Our target is the sporulation inhibitor of replication protein SirA, from Halobacillus.

Here is its sequence: MQFFIFSIKQEIVQLYYYKVEVMKRFFLEFVRNSKSVTYIKQFSYISELFPFKEWIEGCILEKNTSRKNIAFSFPFFDNDIFCGIMDNKNYCCLFQCDSLWQANKDVFQPLRTSSQSFFIIEKGGEHYGWISPLEGQCLLT

And here is the minibinder we start from: MINFAELLDNATREEFLRRVDESGLSFEQIAEQLTPEQRKRFIAMILILIAGNYTEEDLEYIDSLQ

The two are predicted to dock like this:
Amino acid sequence: MQFFIFSIKQEIVQLYYYKVEVMKRFFLEFVRNSKSVTYIKQFSYISELFPFKEWIEGCILEKNTSRKNIAFSFPFFDNDIFCGIMDNKNYCCLFQCDSLWQANKDVFQPLRTSSQSFFIIEKGGEHYGWISPLEGQCLLT
Amino acid sequence: MINFAELLDNATREEFLRRVDESGLSFEQIAEQLTPEQRKRFIAMILILIAGNYTEEDLEYIDSLQ
Repeated sequence: MQFFIFSIKQEIVQLYYYKVEVMKRFFLEFVRNSKSVTYIKQFSYISELFPFKEWIEGCILEKNTSRKNIAFSFPFFDNDIFCGIMDNKNYCCLFQCDSLWQANKDVFQPLRTSSQSFFIIEKGGEHYGWISPLEGQCLLT
Repeated sequence: MINFAELLDNATREEFLRRVDESGLSFEQIAEQLTPEQRKRFIAMILILIAGNYTEEDLEYIDSLQ
């Protein structure tokens, strides 16, 4: 299975937390049209920096596994148009795993220990949704 | 110089998006001209309408952000 992880501005999360299908449709079109200046400008406007490289390195070291079946990469950076607009790879990443259970245990649940919100989507759009920080679940007000 | 705040209020959705595209500006630069309430509608338009597979419910949502 392959999943995109997108780091999203809190303002967008506040507006679209319950509009998951809007976010799914947008990101499916974005992935399919990743050389479109318009789609890249949309992604730039809604996305937020997150230290994916450092998080991935820490995640791998914490697991201390020599037999990794999870592979991370930074998509779109072979695209000159994308690099010209985004200028930083720390807005999203792509990972491969064996199962949804592994994705949840080894990636999605650990992401919730950060202070950032993410939108995740499987290639092909079968699985998707928000990953919210555990700290942000203080919604009693 | 295009006044995007006036254009957002007075033009059709299609005309607004056409002018945004023609401007060559970043969406951050356009949003700087907008009020907080107008930014909510702008965000909805760029997320929903540009993808082109929107529903009647989506259009009603966008129209509710005034």

Every structure and every effect I describe comes from computer prediction, not from measurement.

We begin with F27Y+Y61W on the binder, and predicted affinity falls sharply. In the starting design, F27 on binder helix 3 lies against the target's K41, Q42 and Y45, while Y61 on helix 5 rests on the target's Y16 and K19. With both side chains enlarged, the binder can no longer be placed reliably. Crowding is plausible, but we can't say at which site.

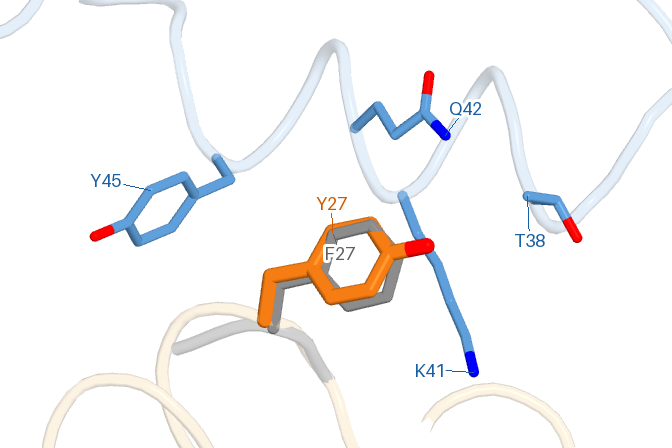
F27Y is shown beside target residues T38, K41, Q42 and Y45, with the old side chain in gray, the new one in orange and the target's residues in blue. These views use one predicted model apiece and draw its polar contacts as dashes; the text goes by what most predictions agree on, which may be fewer bonds.

The next step, F27L+Y61F, underperforms the starting design in silico by a wide margin. This time binder position 27 loses its aromatic ring, while position 61 loses only a hydroxyl. The first is the more drastic chemical change, but there is no trustworthy complex to inspect. We keep the starting design.

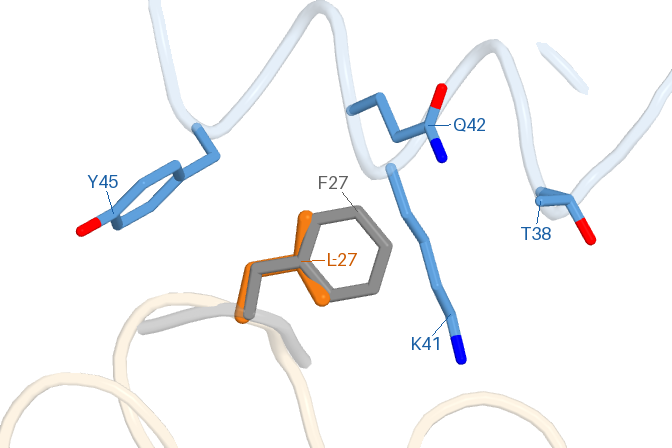
F27L is shown with target residues T38, K41, Q42 and Y45.

Now take Q29E+I43V, where predicted affinity rises. Binder position 29, on helix 3, has no lasting contact with the target before or after. On helix 4, I43 touches the target's I12, Y16 and Y45. Valine, a carbon shorter, lets go of Y16 and gains a backbone hydrogen bond to the target's Q42, while binder A51 picks up the target's R25. Perhaps the smaller side chain lets the helix settle differently, though we can't divide the credit between the mutations. Both go forward in the best design so far.

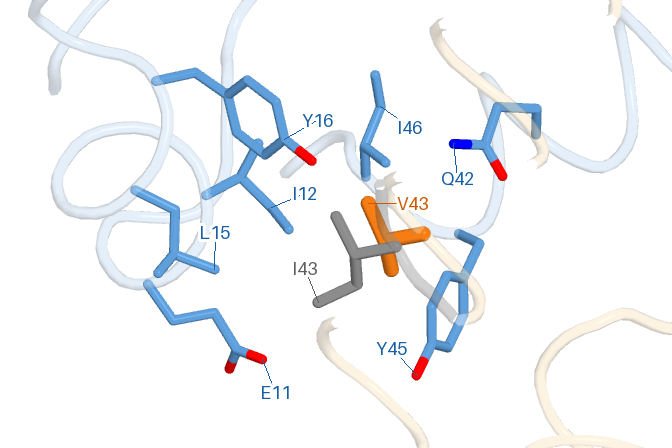
I43V is shown among target residues including I12, Y16, Q42 and Y45.

On that background, E28D+A31L is predicted to destabilize the complex greatly. Both original residues sit on binder helix 3 and touch the target's Y45. The shorter aspartate loses that contact, and the leucine keeps it. Over on helix 4, binder K40, F42 and V43 lose the target's L15, Y45 and I12, respectively, although binder I50 gains the target's F26. One reading is that the bulky leucine wedges part of the interface open, but the aspartate may contribute too.

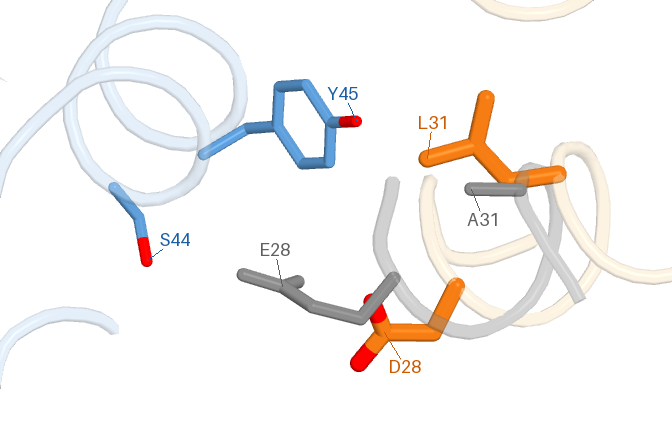
E28D+A31L is shown with target residues S44 and Y45.

With F27S+Y61I, predicted affinity drops far below that of the best design so far. Serine offers little surface to replace the binder's phenylalanine against target Y45, and branched isoleucine is a poor mimic of the flat ring beside target Y16 and K19. No convincing bound arrangement emerges, and either loss could be responsible.

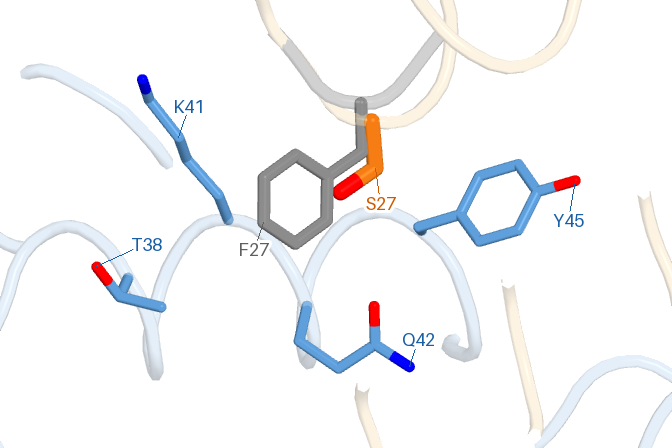
F27S is shown beside target residues T38, K41, Q42 and Y45.

What about A51L on its own? It underperforms in silico. The alanine, late in binder helix 4, sits against the target's R25 and E29. Leucine keeps E29 and trades R25 for the target's F26 and Y39. New hydrogen bonds appear from binder E28 and I46 to target S44 and Q42, but those from binder D21 and I50 to target T38 and Y39 disappear. The larger side chain seems to find its new partners by shifting the rest of the interface.

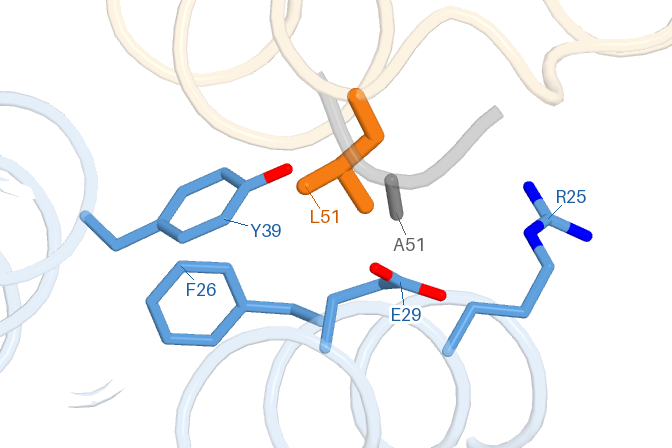
A51L is shown with target residues R25, F26, E29 and Y39.

Next comes A31Y+A44D, and a steep fall in predicted affinity. Binder A31 lies against the target's Y45, and A44, on helix 4, just grazes the target's Y16. The variant has no dependable placement, so we can only reason from chemistry. A tyrosine may not fit in an alanine's space, and an aspartate may pay a price for shedding water next to an aromatic ring.

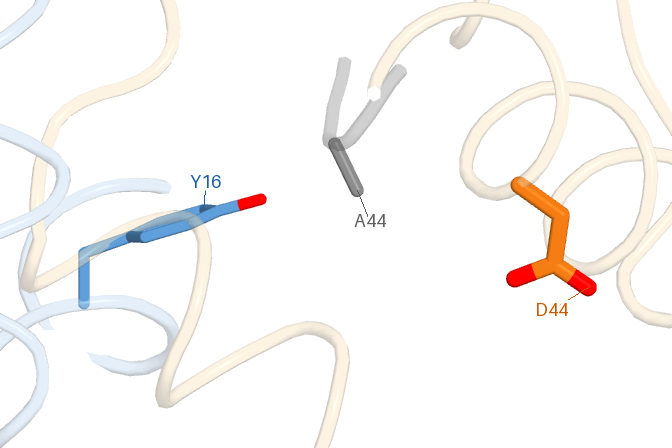
A44D is shown near target Y16, with the variant laid onto the earlier design's pose.

The pair I50L+D58Y is predicted to destabilize the complex severely. I50, on binder helix 4, nestles against the target's T38 and Y39 and makes a backbone hydrogen bond to Y39. D58, on helix 5, forms a salt bridge with the target's R25. Leucine moves the side chain's branch point, tyrosine removes the charge, and the binder's position becomes uncertain. The cause could be shape, charge or both.

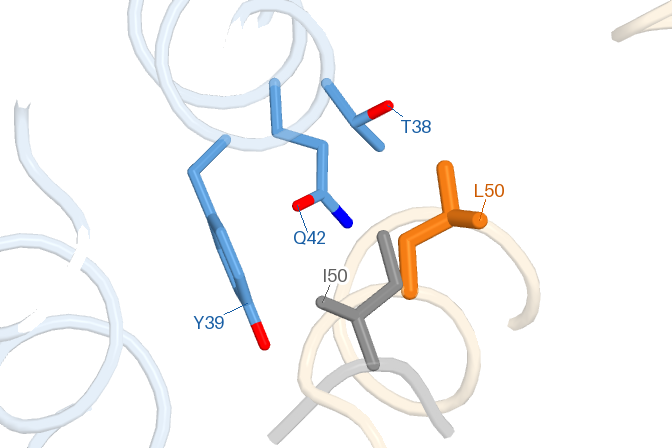
I50L is shown with target residues T38, Y39 and Q42.

Now F27W, alone, which does far worse in silico than the best design so far. Tryptophan keeps the target's K41, Q42 and Y45 and adds T38, and binder V43 gains the target's Y16. But binder D21 loses its hydrogen bond to T38, and binder A51 comes away from target R25. I'd infer that the larger ring disturbs the fit around it. Notice that a side chain can touch more of the target while the design as a whole suffers.

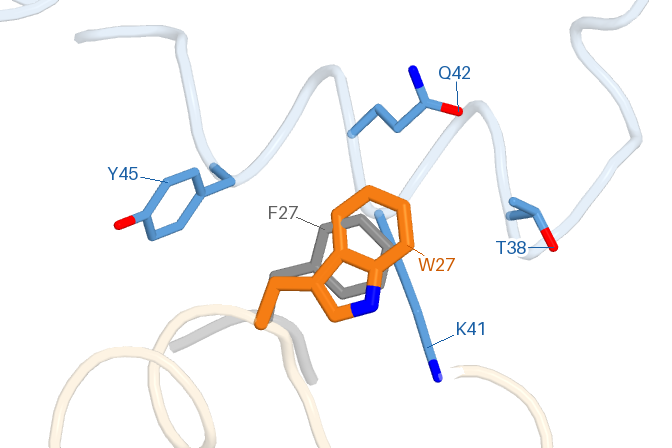
F27W is shown beside target residues T38, K41, Q42 and Y45.

The following step, F4Y, is predicted to stabilize the complex. This position is on binder helix 1, and neither phenylalanine nor tyrosine makes a persistent contact with the target. Elsewhere, binder I50 gains the target's F26. The added hydroxyl might act through the binder's own fold, but the contacts don't really explain the result. F4Y joins Q29E+I43V in the best design so far.

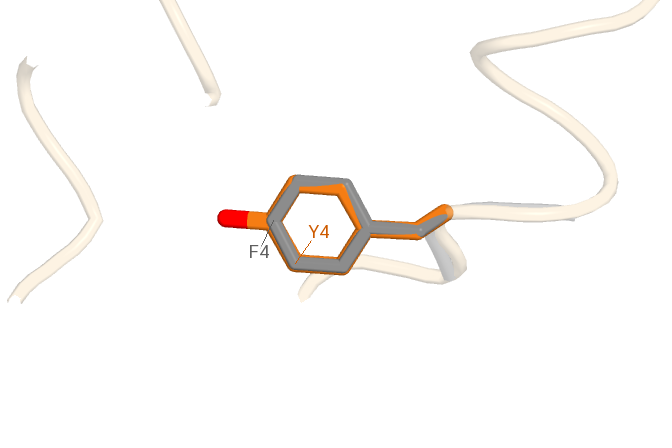
F4Y is shown with no target residue close enough to be drawn.

Then we have R39M+Y61F, which outperforms that design in silico. On binder helix 4, R39 only brushes the target's Y45, whereas methionine settles against it, as a flexible, nonpolar side chain is well suited to do. Binder F61 keeps the tyrosine's contacts with target Y16 and K19. Binder S23 gains a backbone hydrogen bond to target K41 and binder I46 meets target T38, while binder F42 leaves Y45.

It's tempting to credit the methionine, but the mutations arrive together, and both are carried forward. Since phenylalanine is acceptable at 61 here, F27L looks the likelier problem in the earlier F27L+Y61F, although the background differs.

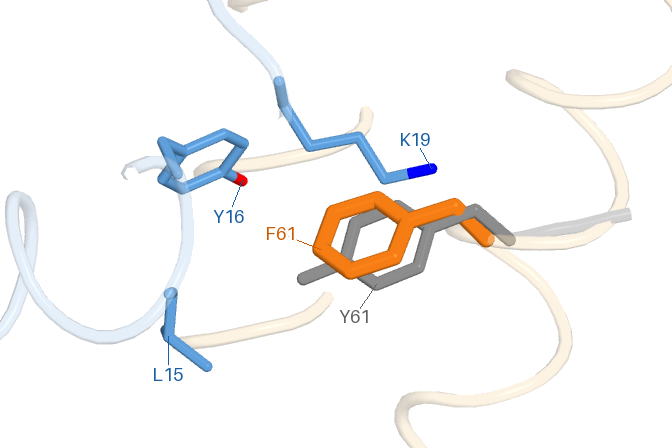
Y61F is shown with target residues L15, Y16 and K19.

With D21N+A51I, predicted affinity falls. Asparagine, on binder helix 2, preserves the hydrogen bond to the target's T38, and isoleucine touches the target's R25 and E29 just as alanine does. The visible loss is elsewhere, between binder L47 and target M23. Extra bulk at 51 may again be nudging helix 4, though removing the charge at 21 could also matter.

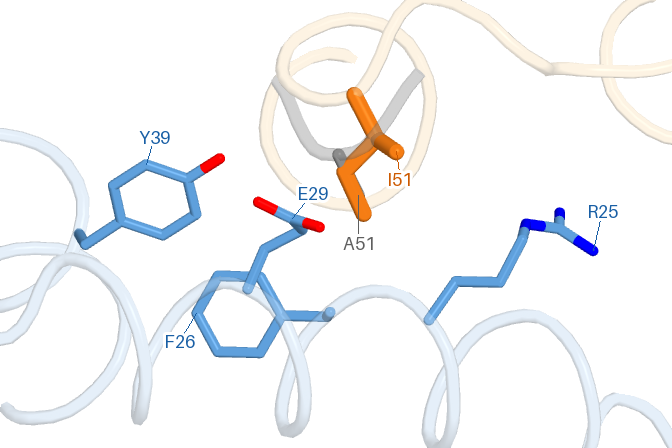
A51I is shown with target residues R25, F26, E29 and Y39.

Consider L47K, a single mutation that is predicted to destabilize the complex greatly. From the middle of binder helix 4, L47 reaches in among the target's Y16, M23, F26 and Q42, a largely nonpolar setting. With lysine there, the prediction no longer settles on a credible complex. The likely reason is the cost of burying a positive charge with no acidic partner.

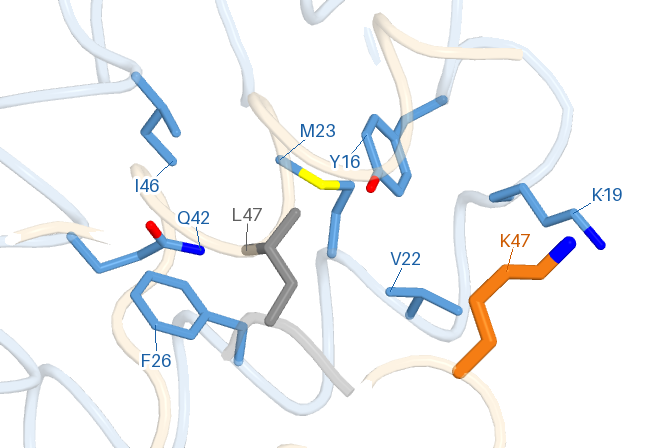
L47K is laid onto the earlier design's pose, among target residues including Y16, M23, F26 and Q42.

For A51R+F61Y, predicted affinity plunges, and we get no reliable picture of the bound state. Tyrosine at binder position 61 sits against target Y16 and K19 in earlier designs, so suspicion falls mainly on the arginine. You might expect it to pair with the target's E29, but it is far larger than alanine and would also bring its charge close to the target's R25.

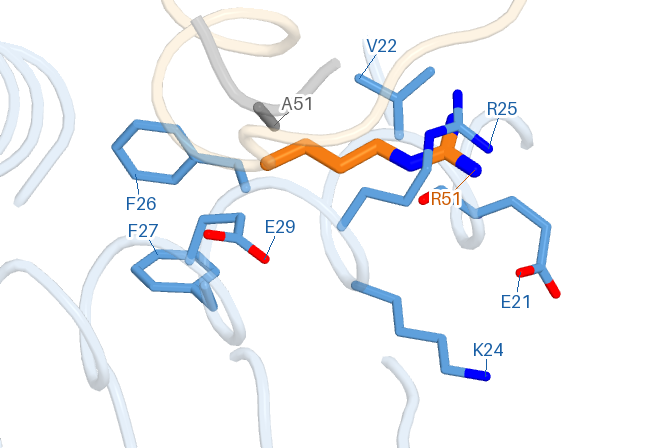
A51R is laid onto the earlier design's pose, near target residues including V22, R25, F26 and E29.

The step F27I+I48D underperforms heavily in silico. It removes the binder's ring from beside target K41, Q42 and Y45, and it puts a carboxylate on helix 4 where I48 meets the target's nonpolar V22. Either change could be costly, and with the binder's placement unresolved, we can't separate them.

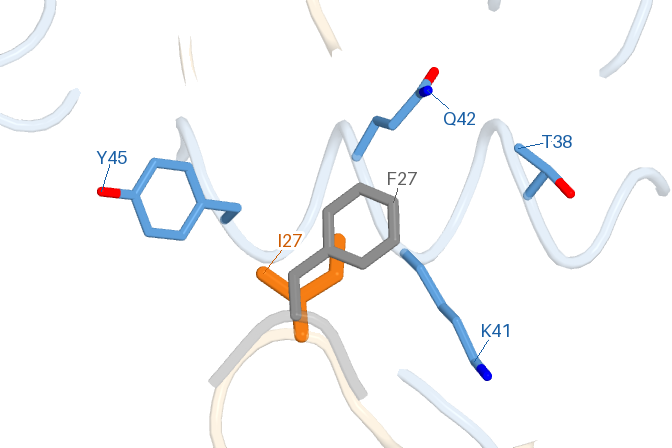
F27I is shown with target residues T38, K41, Q42 and Y45.

Turning to I50K+Y54L, we see a large loss of predicted affinity. By now binder I50 lies against the target's F26, T38 and Y39, while Y54, in a binder loop, makes only glancing contact with target R25. The variant can't be positioned with any confidence. A charged lysine in that largely aromatic patch is the more obvious suspect, though it isn't tested alone.

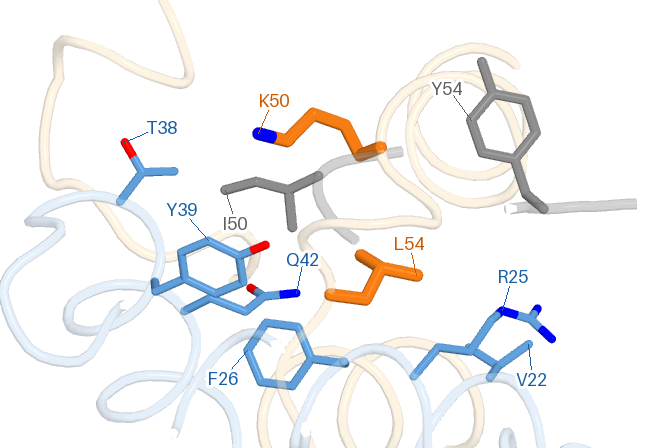
I50K+Y54L is laid onto the earlier design's pose, near target residues including R25, F26, T38 and Y39.

And K40E? It is predicted to destabilize the complex severely. K40, early in binder helix 4, leans on the target's L15, presumably through the hydrocarbon stretch of its side chain. Glutamate is shorter and oppositely charged, and with it no well-defined complex appears. Lost packing or altered electrostatics could be involved, but the L15 contact hardly explains an effect this large.

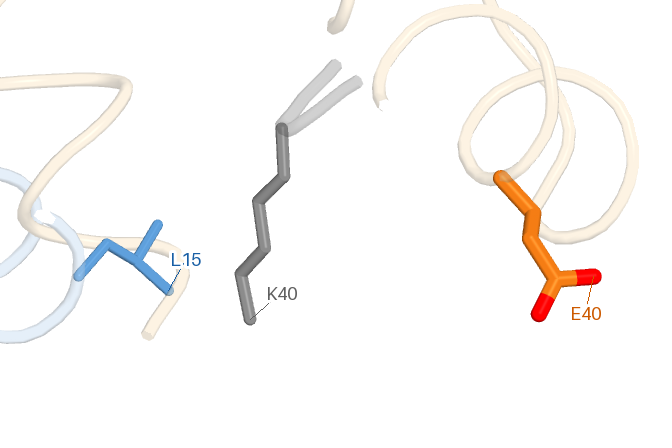
K40E is shown beside target L15, with the variant laid onto the earlier design's pose.

That leaves F4Y+Q29E+R39M+I43V+Y61F as the best design overall. It far outperforms the starting design in silico, and its interface is predicted with confidence.

Here is its sequence: MINYAELLDNATREEFLRRVDESGLSFEEIAEQLTPEQMKRFVAMILILIAGNYTEEDLEFIDSLQ

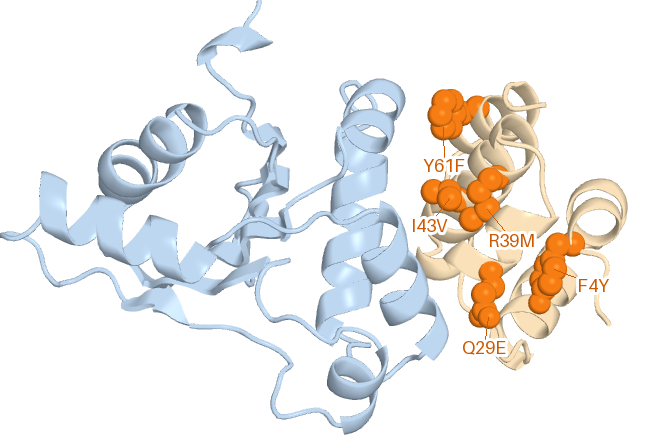
The whole final complex is shown with the target in pale blue, the binder in pale orange and the side chains that differ from the start as orange spheres.

So what does SirA want from a binder? The predictions favor a mostly nonpolar face on binder helix 4. L47 sits among the target's Y16, M23, F26 and Q42, I50 lies against the target's F26, T38 and Y39, and I48 covers the target's V22. Along that same helix, they favor lysine over glutamate at 40 and a small residue at 51, where every variant with something larger than alanine does worse.

Around the target's Y45, the favored binder has phenylalanine at 27, glutamate at 28, alanine at 31, methionine at 39 and valine at 43. Only position 27 among these is tested alone, so treat the others as a favored combination. On binder helix 5, a phenylalanine or tyrosine ring at 61 suits the target's Y16 and K19.

Polar contacts complete the modelled interface. Binder D21 hydrogen bonds to target T38, binder S23 and L25 make backbone hydrogen bonds to target K41, and binder E57 and D58 form salt bridges with target K19 and R25. Away from the target, tyrosine is preferred to phenylalanine at binder position 4, for reasons that remain unclear.

The predictions argue against a charge at binder position 47 and, less directly, at 44, 48 and 50. They also argue against replacing the binder's F27, and against adding bulk where its alanines already meet the target.